The target is a DUF4238 domain-containing protein from Bradyrhizobium niftali. The site of interest spans strands, helices and loops, and mixes nonpolar side chains with charged ones.

Here is the target sequence: MWLDNVGSATWLAKMLMEMRWAILISEEPVFITTDNPVITVHPSLEFKGIKNPETSLMFPISPTRLLHIDNRMTEPDGQYYPLKTNPGAMNGLLWRYAINAMYSSRHPDYVCDEICADADAQGFTSTGAEGGTRQVKEL

The binder is a nanobody, which starts as: DVQLQESGGGLVQAGGSLRLSCAASGSILSFFELGWWRQAPGKEREFVARIDFVSLTELADSVKGRFTISIDSAENTLALQMNRLKPEDTAVYYCFARNRREYWGQGTQVTVSS

Modelled complex:
Amino acid sequence: MWLDNVGSATWLAKMLMEMRWAILISEEPVFITTDNPVITVHPSLEFKGIKNPETSLMFPISPTRLLHIDNRMTEPDGQYYPLKTNPGAMNGLLWRYAINAMYSSRHPDYVCDEICADADAQGFTSTGAEGGTRQVKEL
Amino acid sequence: DVQLQESGGGLVQAGGSLRLSCAASGSILSFFELGWWRQAPGKEREFVARIDFVSLTELADSVKGRFTISIDSAENTLALQMNRLKPEDTAVYYCFARNRREYWGQGTQVTVSS
Repeated sequence: MWLDNVGSATWLAKMLMEMRWAILISEEPVFITTDNPVITVHPSLEFKGIKNPETSLMFPISPTRLLHIDNRMTEPDGQYYPLKTNPGAMNGLLWRYAINAMYSSRHPDYVCDEICADADAQGFTSTGAEGGTRQVKEL
Repeated sequence: DVQLQESGGGLVQAGGSLRLSCAASGSILSFFELGWWRQAPGKEREFVARIDFVSLTELADSVKGRFTISIDSAENTLALQMNRLKPEDTAVYYCFARNRREYWGQGTQVTVSS
């Protein structure tokens, strides 16, 4: 059977199907997307493997829906979670991994303000250069 | 430099409810993870509940359906609503926050009498 040996796409699909899938929902269209919209996140900000207990994948599927794939196997699969936190940290991570473009259904200034507000809450100064939204990603 | 302070603990009869709060000296929204852990006398500290920066929650099996974790961003606090309390929930409850570093509160005593 050569199908299991074809490529990383088949292997990755099998791993993702074994993980827990959740959907973040927001009443407001707050989630951005980018030209590289599937990101992996670990608290270390380094890739530690898909099966690492603290690794998750994030995929904004609409301005009000974000797919979160993780290894929280004791939580219900397919669970919906209302967003109750500032979207700036999440949108900052999504934008950090963009190649050339970010897309927002809201005016970009709102997105940047949210990202900068998150950086200020963590003690970073927000008075840096105007390209400073990328500096939020080093949190 | 981040300080966490718990409140809301006390004595309650079995079946009762308590709400714990944790105040932070910095923004509560700046952490990857916020949570509650507990430690009964003679036992190791055990996980109770967490909420992460994307609002996903996780609860220990022993408290699912009874406890709810939430963030009050206006008050800059983390909360744990504890319903249908049992004597085995008796413990010191610790607020926990993590980014690249871990921060712990001093703890608040919860005692559930039968």

Numbering runs sequentially along each chain, with no antibody scheme. Every structure and outcome here is computed, and nothing has been measured. Each round changes the best design so far and is compared with it.

We begin with L29->S in CDR1, and the modelled interface improves. With leucine, the nanobody has no reliable placement. With serine it settles, and the new residue grazes the target's T85, N86 and D118. A small polar group may suit this polar edge better. We keep S29.

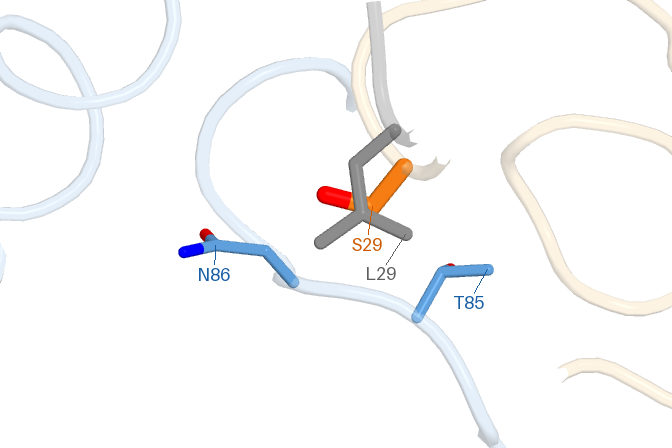
L29->S is shown near target T85 and N86, with the old side chain gray, the new one orange and target residues blue. These views use one predicted model apiece and draw its polar contacts as dashes; some don't hold up in repeat predictions, and the text doesn't count them.

Next come V54->Y and T57->V in CDR2, with N99->H in CDR3. The modelled interface deteriorates sharply, leaving no dependable placement. V54 sat against the target's M58 and M90, while T57 and N99 made only glancing contact. Tyrosine may be too bulky beside those methionines, but this round cannot separate the three changes.

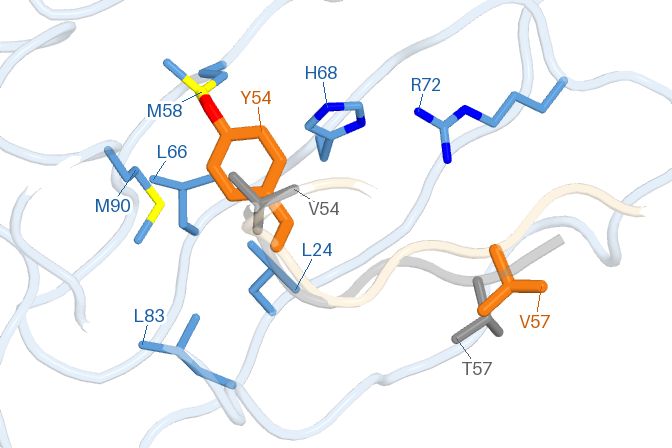
V54->Y and T57->V are shown with target M58, R72 and M90.

Now we combine L34->V, S55->G and R98->H, one in each CDR. This design is predicted to bind much more tightly. H98 replaces arginine's salt bridge to target E54 with a hydrogen bond, and rests on target P43. G55 gives up serine's hydrogen bonds to target K84 and T85, and position 34 makes no lasting contact either way.

Meanwhile, the binder's L56 backbone and E58 engage target R72, and its E33 meets target E54. Perhaps glycine's flexibility lets CDR2 settle differently, although no single change can take the credit. All three stay.

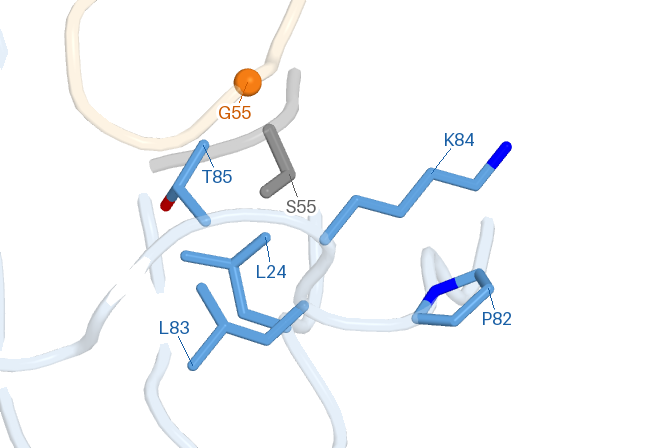
S55->G is shown beside target L83, K84 and T85.

With E33->R in CDR1, the nanobody is predicted to bind much more weakly. That is surprising, because E33 lay against the like-charged target E54, and arginine hydrogen-bonds to that residue's backbone and to target S56. However, it also brings positive charge near target R72, and the binder's N99 loses target F124. Those costs may outweigh the new bonds.

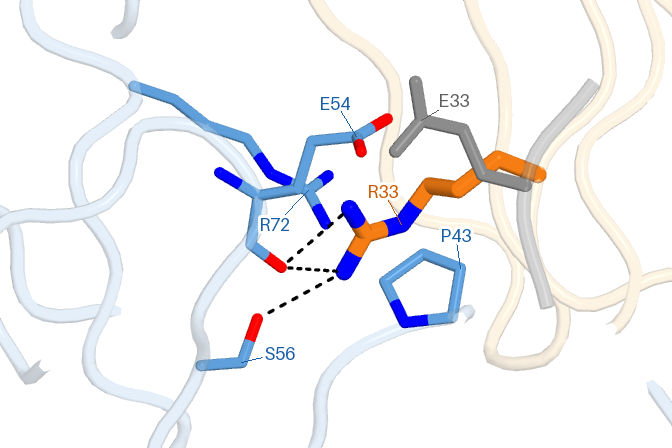
E33->R is shown among target P43, E54, S56 and R72.

The next round joins E33->F with F96->Y and R100->K in CDR3, and the modelled interface holds about level. F33 lies against target P43, E54 and R72, while Y96 makes no consistent contact. K100 preserves arginine's backbone hydrogen bond to target P43 and its contact with target L45, as a similarly long side chain might. We retain none of these changes.

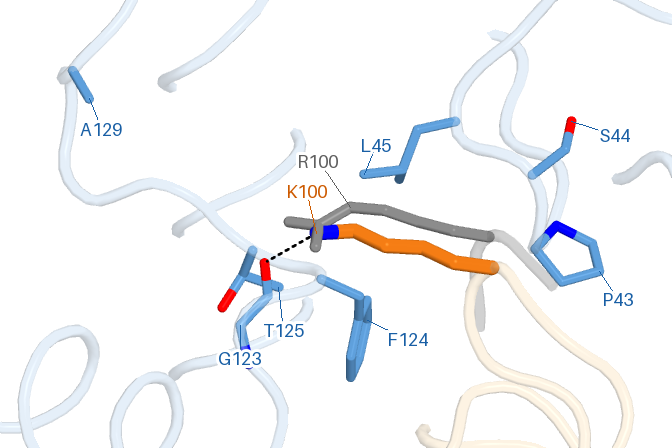
R100->K is shown with target P43, L45 and F124.

What about T57->K, F96->L and R100->Y? The modelled interface deteriorates greatly, and the placement becomes uncertain. T57 and F96 only brushed the target, whereas R100 held its loop at P43 and L45. A rigid ring may fit there less easily than flexible arginine or lysine, though the other changes could contribute.

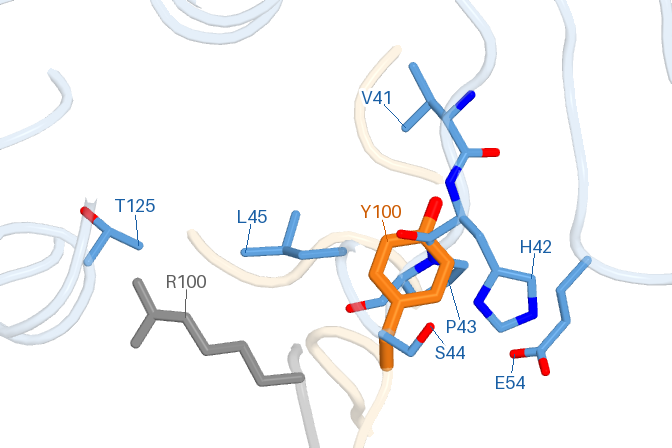
R100->Y is overlaid on the earlier pose, near target P43 and L45.

Taken together, E33->R, G55->S and H98->Y give much weaker predicted binding, with no settled placement. G55 only skimmed target T85, but H98 engaged target P43 and E54, where the larger tyrosine may fit poorly. Since E33->R is already costly alone, we cannot blame the tyrosine with any certainty.

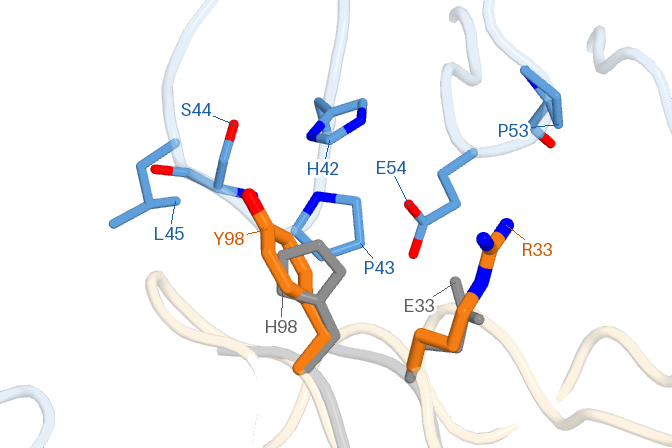
H98->Y and E33->R are overlaid on the earlier pose, near target P43 and E54.

We turn to S30->Y, E33->K and L56->T, and the modelled interface deteriorates severely, with no trustworthy arrangement. S30 leaned on target Q122, and L56 nestled against target L24, H68 and Y81. Threonine offers that patch less nonpolar surface, and lysine makes position 33 positive again. Any of the three could matter.

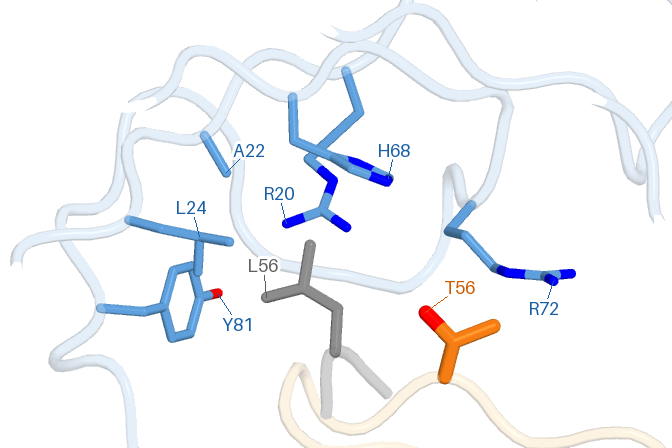
L56->T is shown with target L24, H68 and Y81.

With S30->N alone, in CDR1, the design is predicted to bind far more weakly and cannot be placed reliably. There may be room for only a small side chain where serine meets the target's helix at Q122.

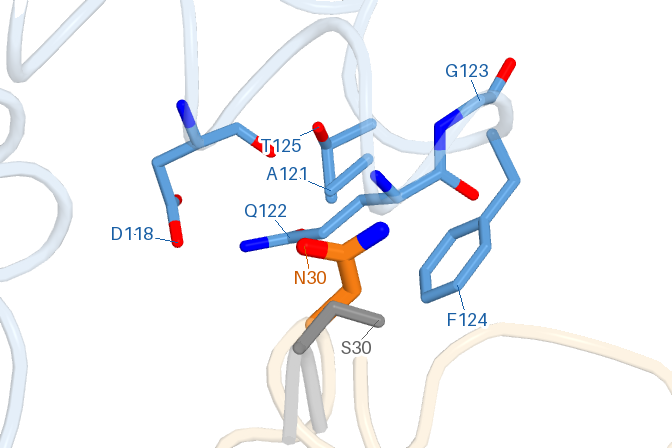
S30->N is overlaid on the earlier pose, near target Q122 and F124.

Now N99->H returns by itself, and the modelled interface improves. Asparagine contacted target F124, while histidine reaches both F124 and Q122, plausibly because its flat ring offers more surface. We carry H99 forward. Its earlier showing may reflect its companion changes or the different background.

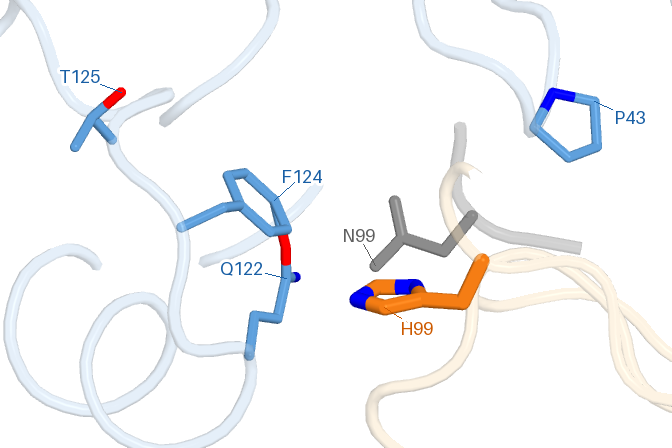
N99->H is shown beside target Q122 and F124.

In CDR2, D52->L makes predicted binding much weaker. Aspartate formed a salt bridge with target R72, which leucine cannot do, and the nanobody no longer finds a convincing position. That charge pair looks like an anchor.

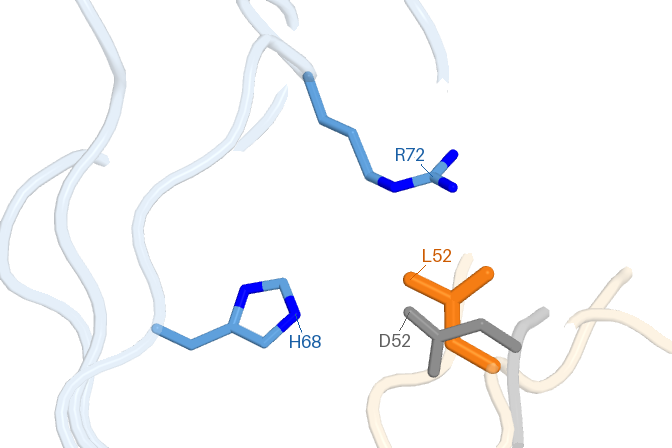
D52->L is shown with target H68 and R72.

Nearby, we try L56->I, and the modelled interface deteriorates. Isoleucine touches target H68, R72 and Y81, but loses target L24 and the backbone hydrogen bond to R72. The two side chains are the same size, so branching closer to the backbone probably spoils the fit.

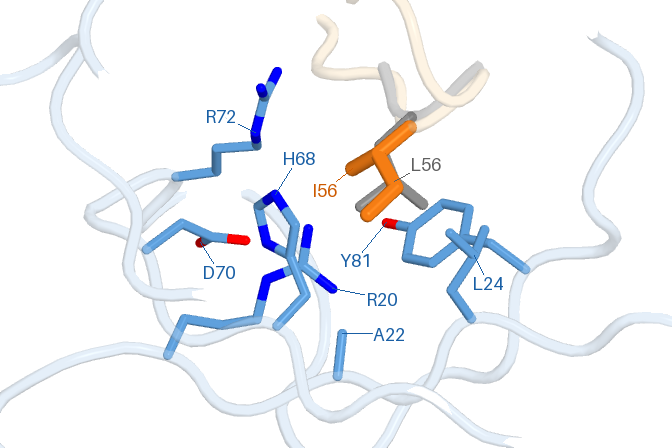
L56->I is shown among target L24, H68, R72 and Y81.

After F96->E in CDR3, the nanobody is predicted to bind more weakly. Phenylalanine only grazed target E54, but glutamate sets a negative charge beside it, so repulsion is a likely cause. The binder's R100 also loses contact with target F124.

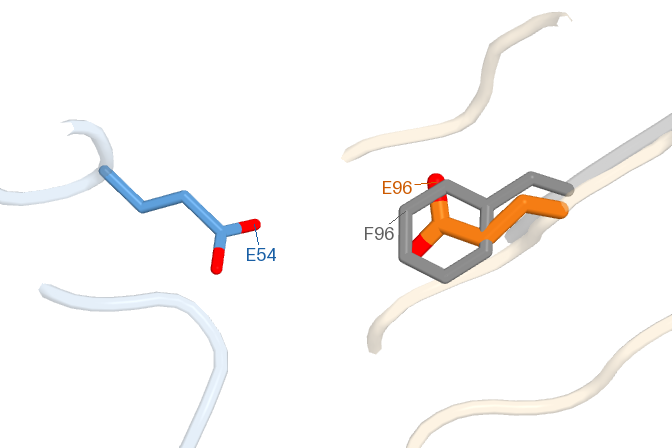
F96->E is shown beside target E54.

Back in CDR1, F32->H leaves predicted binding essentially unchanged. Histidine keeps the contacts with target P43 and L45 but loses target F124, while the binder's E33 picks up P43. Either ring seems adequate against this loop, and we stay with F32.

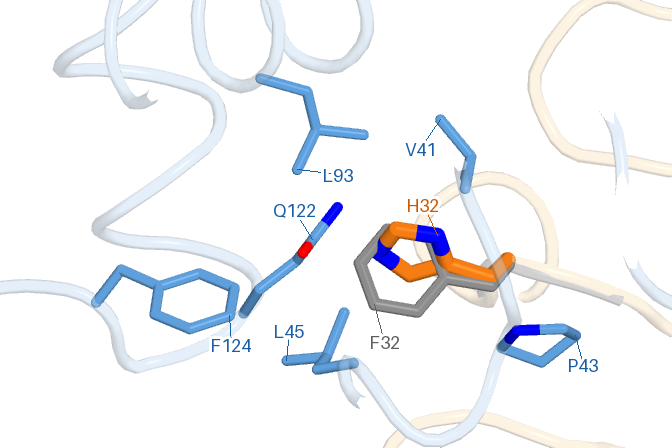
F32->H is shown with target P43, L45 and F124.

Another round combines S30->T, L56->E and E58->D. The modelled interface deteriorates markedly, and no clear placement emerges. Threonine adds bulk by target Q122, glutamate brings charge to the patch around target L24, and aspartate shortens the reach toward target R72 and E75. Each is a plausible cost.

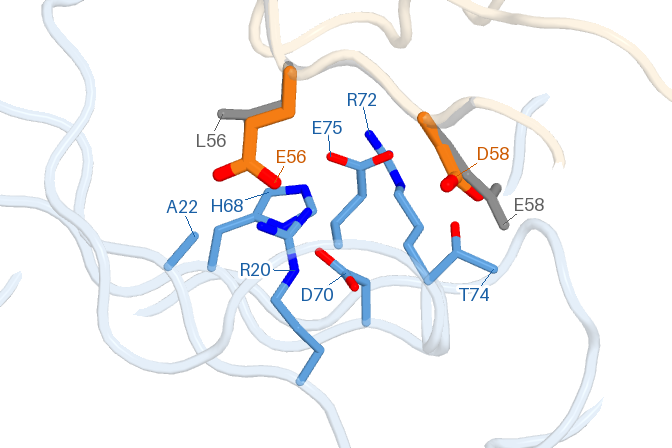
L56->E and E58->D are overlaid on the earlier pose, near target H68, R72 and E75.

On its own, E58->D gives weaker predicted binding. Glutamate lay against target R72 and E75. Aspartate keeps R72 and hydrogen-bonds to target T74, but its charge sits near E75, and the binder's L59 loses its backbone bond to that residue. The longer side chain seems to suit this loop better.

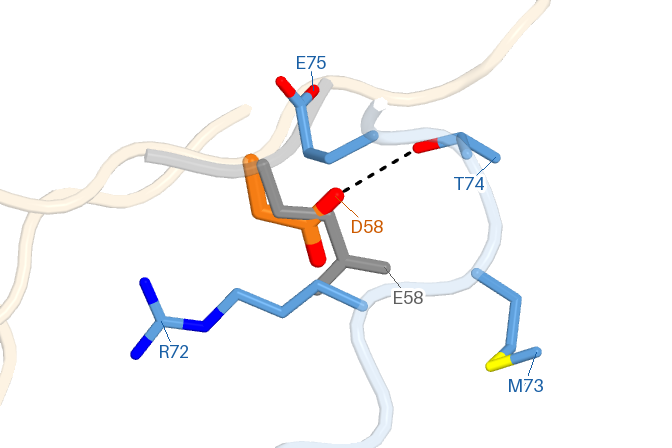
E58->D is shown with target R72, T74 and E75.

With L56->Q, the design is predicted to bind much more weakly. Yet glutamine keeps the contacts with target L24, H68, R72 and Y81, and adds a hydrogen bond to target R20. The contacts do not explain the loss, though burying a polar amide in place of leucine may be costly.

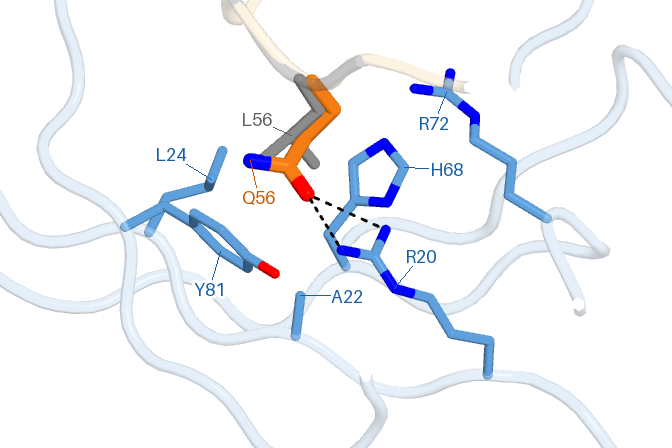
L56->Q is shown among target R20, L24, H68 and Y81.

The best design overall carries L29->S, L34->V, S55->G, R98->H and N99->H. It has a confidently modelled interface and is predicted to bind far more tightly than the starting nanobody.

Its sequence is: DVQLQESGGGLVQAGGSLRLSCAASGSISSFFEVGWWRQAPGKEREFVARIDFVGLTELADSVKGRFTISIDSAENTLALQMNRLKPEDTAVYYCFAHHRREYWGQGTQVTVSS

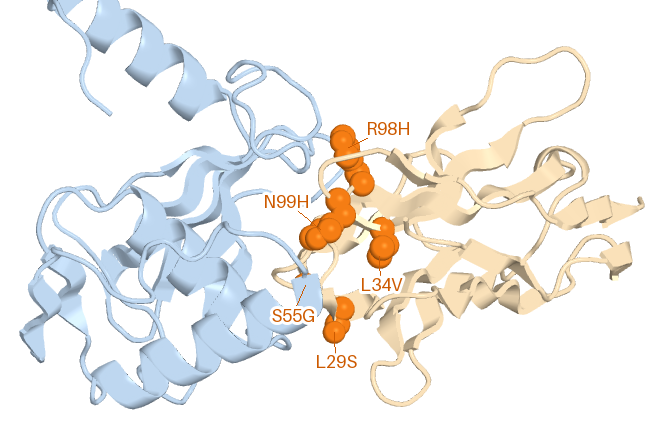
The final complex shows the target in pale blue and the binder in pale orange, with side chains that differ from the start as orange spheres.

So what does this target want from a binder? In CDR2, the predictions favor a nonpolar core, with F53 and V54 around target M90, and leucine at 56 against target L24, H68 and Y81. Beside it, they favor D52 paired with target R72, and glutamate over aspartate at 58. The binder's L59 and framework K64 hold target T74 and E75, although they, like F53, are never varied.

In CDR1 and CDR3, the predictions favor small serines at 29 and 30, a ring at 32, and histidine at 99 against target Q122 and F124. A long, flexible side chain at 100 appears to suit the loop around target P43. H98 also meets that loop, but its support comes only in combination with V34 and G55.

They argue against losing the acid at 52, making 56 polar or branching it near the backbone, enlarging 30, and placing arginine at 33 or glutamate at 96.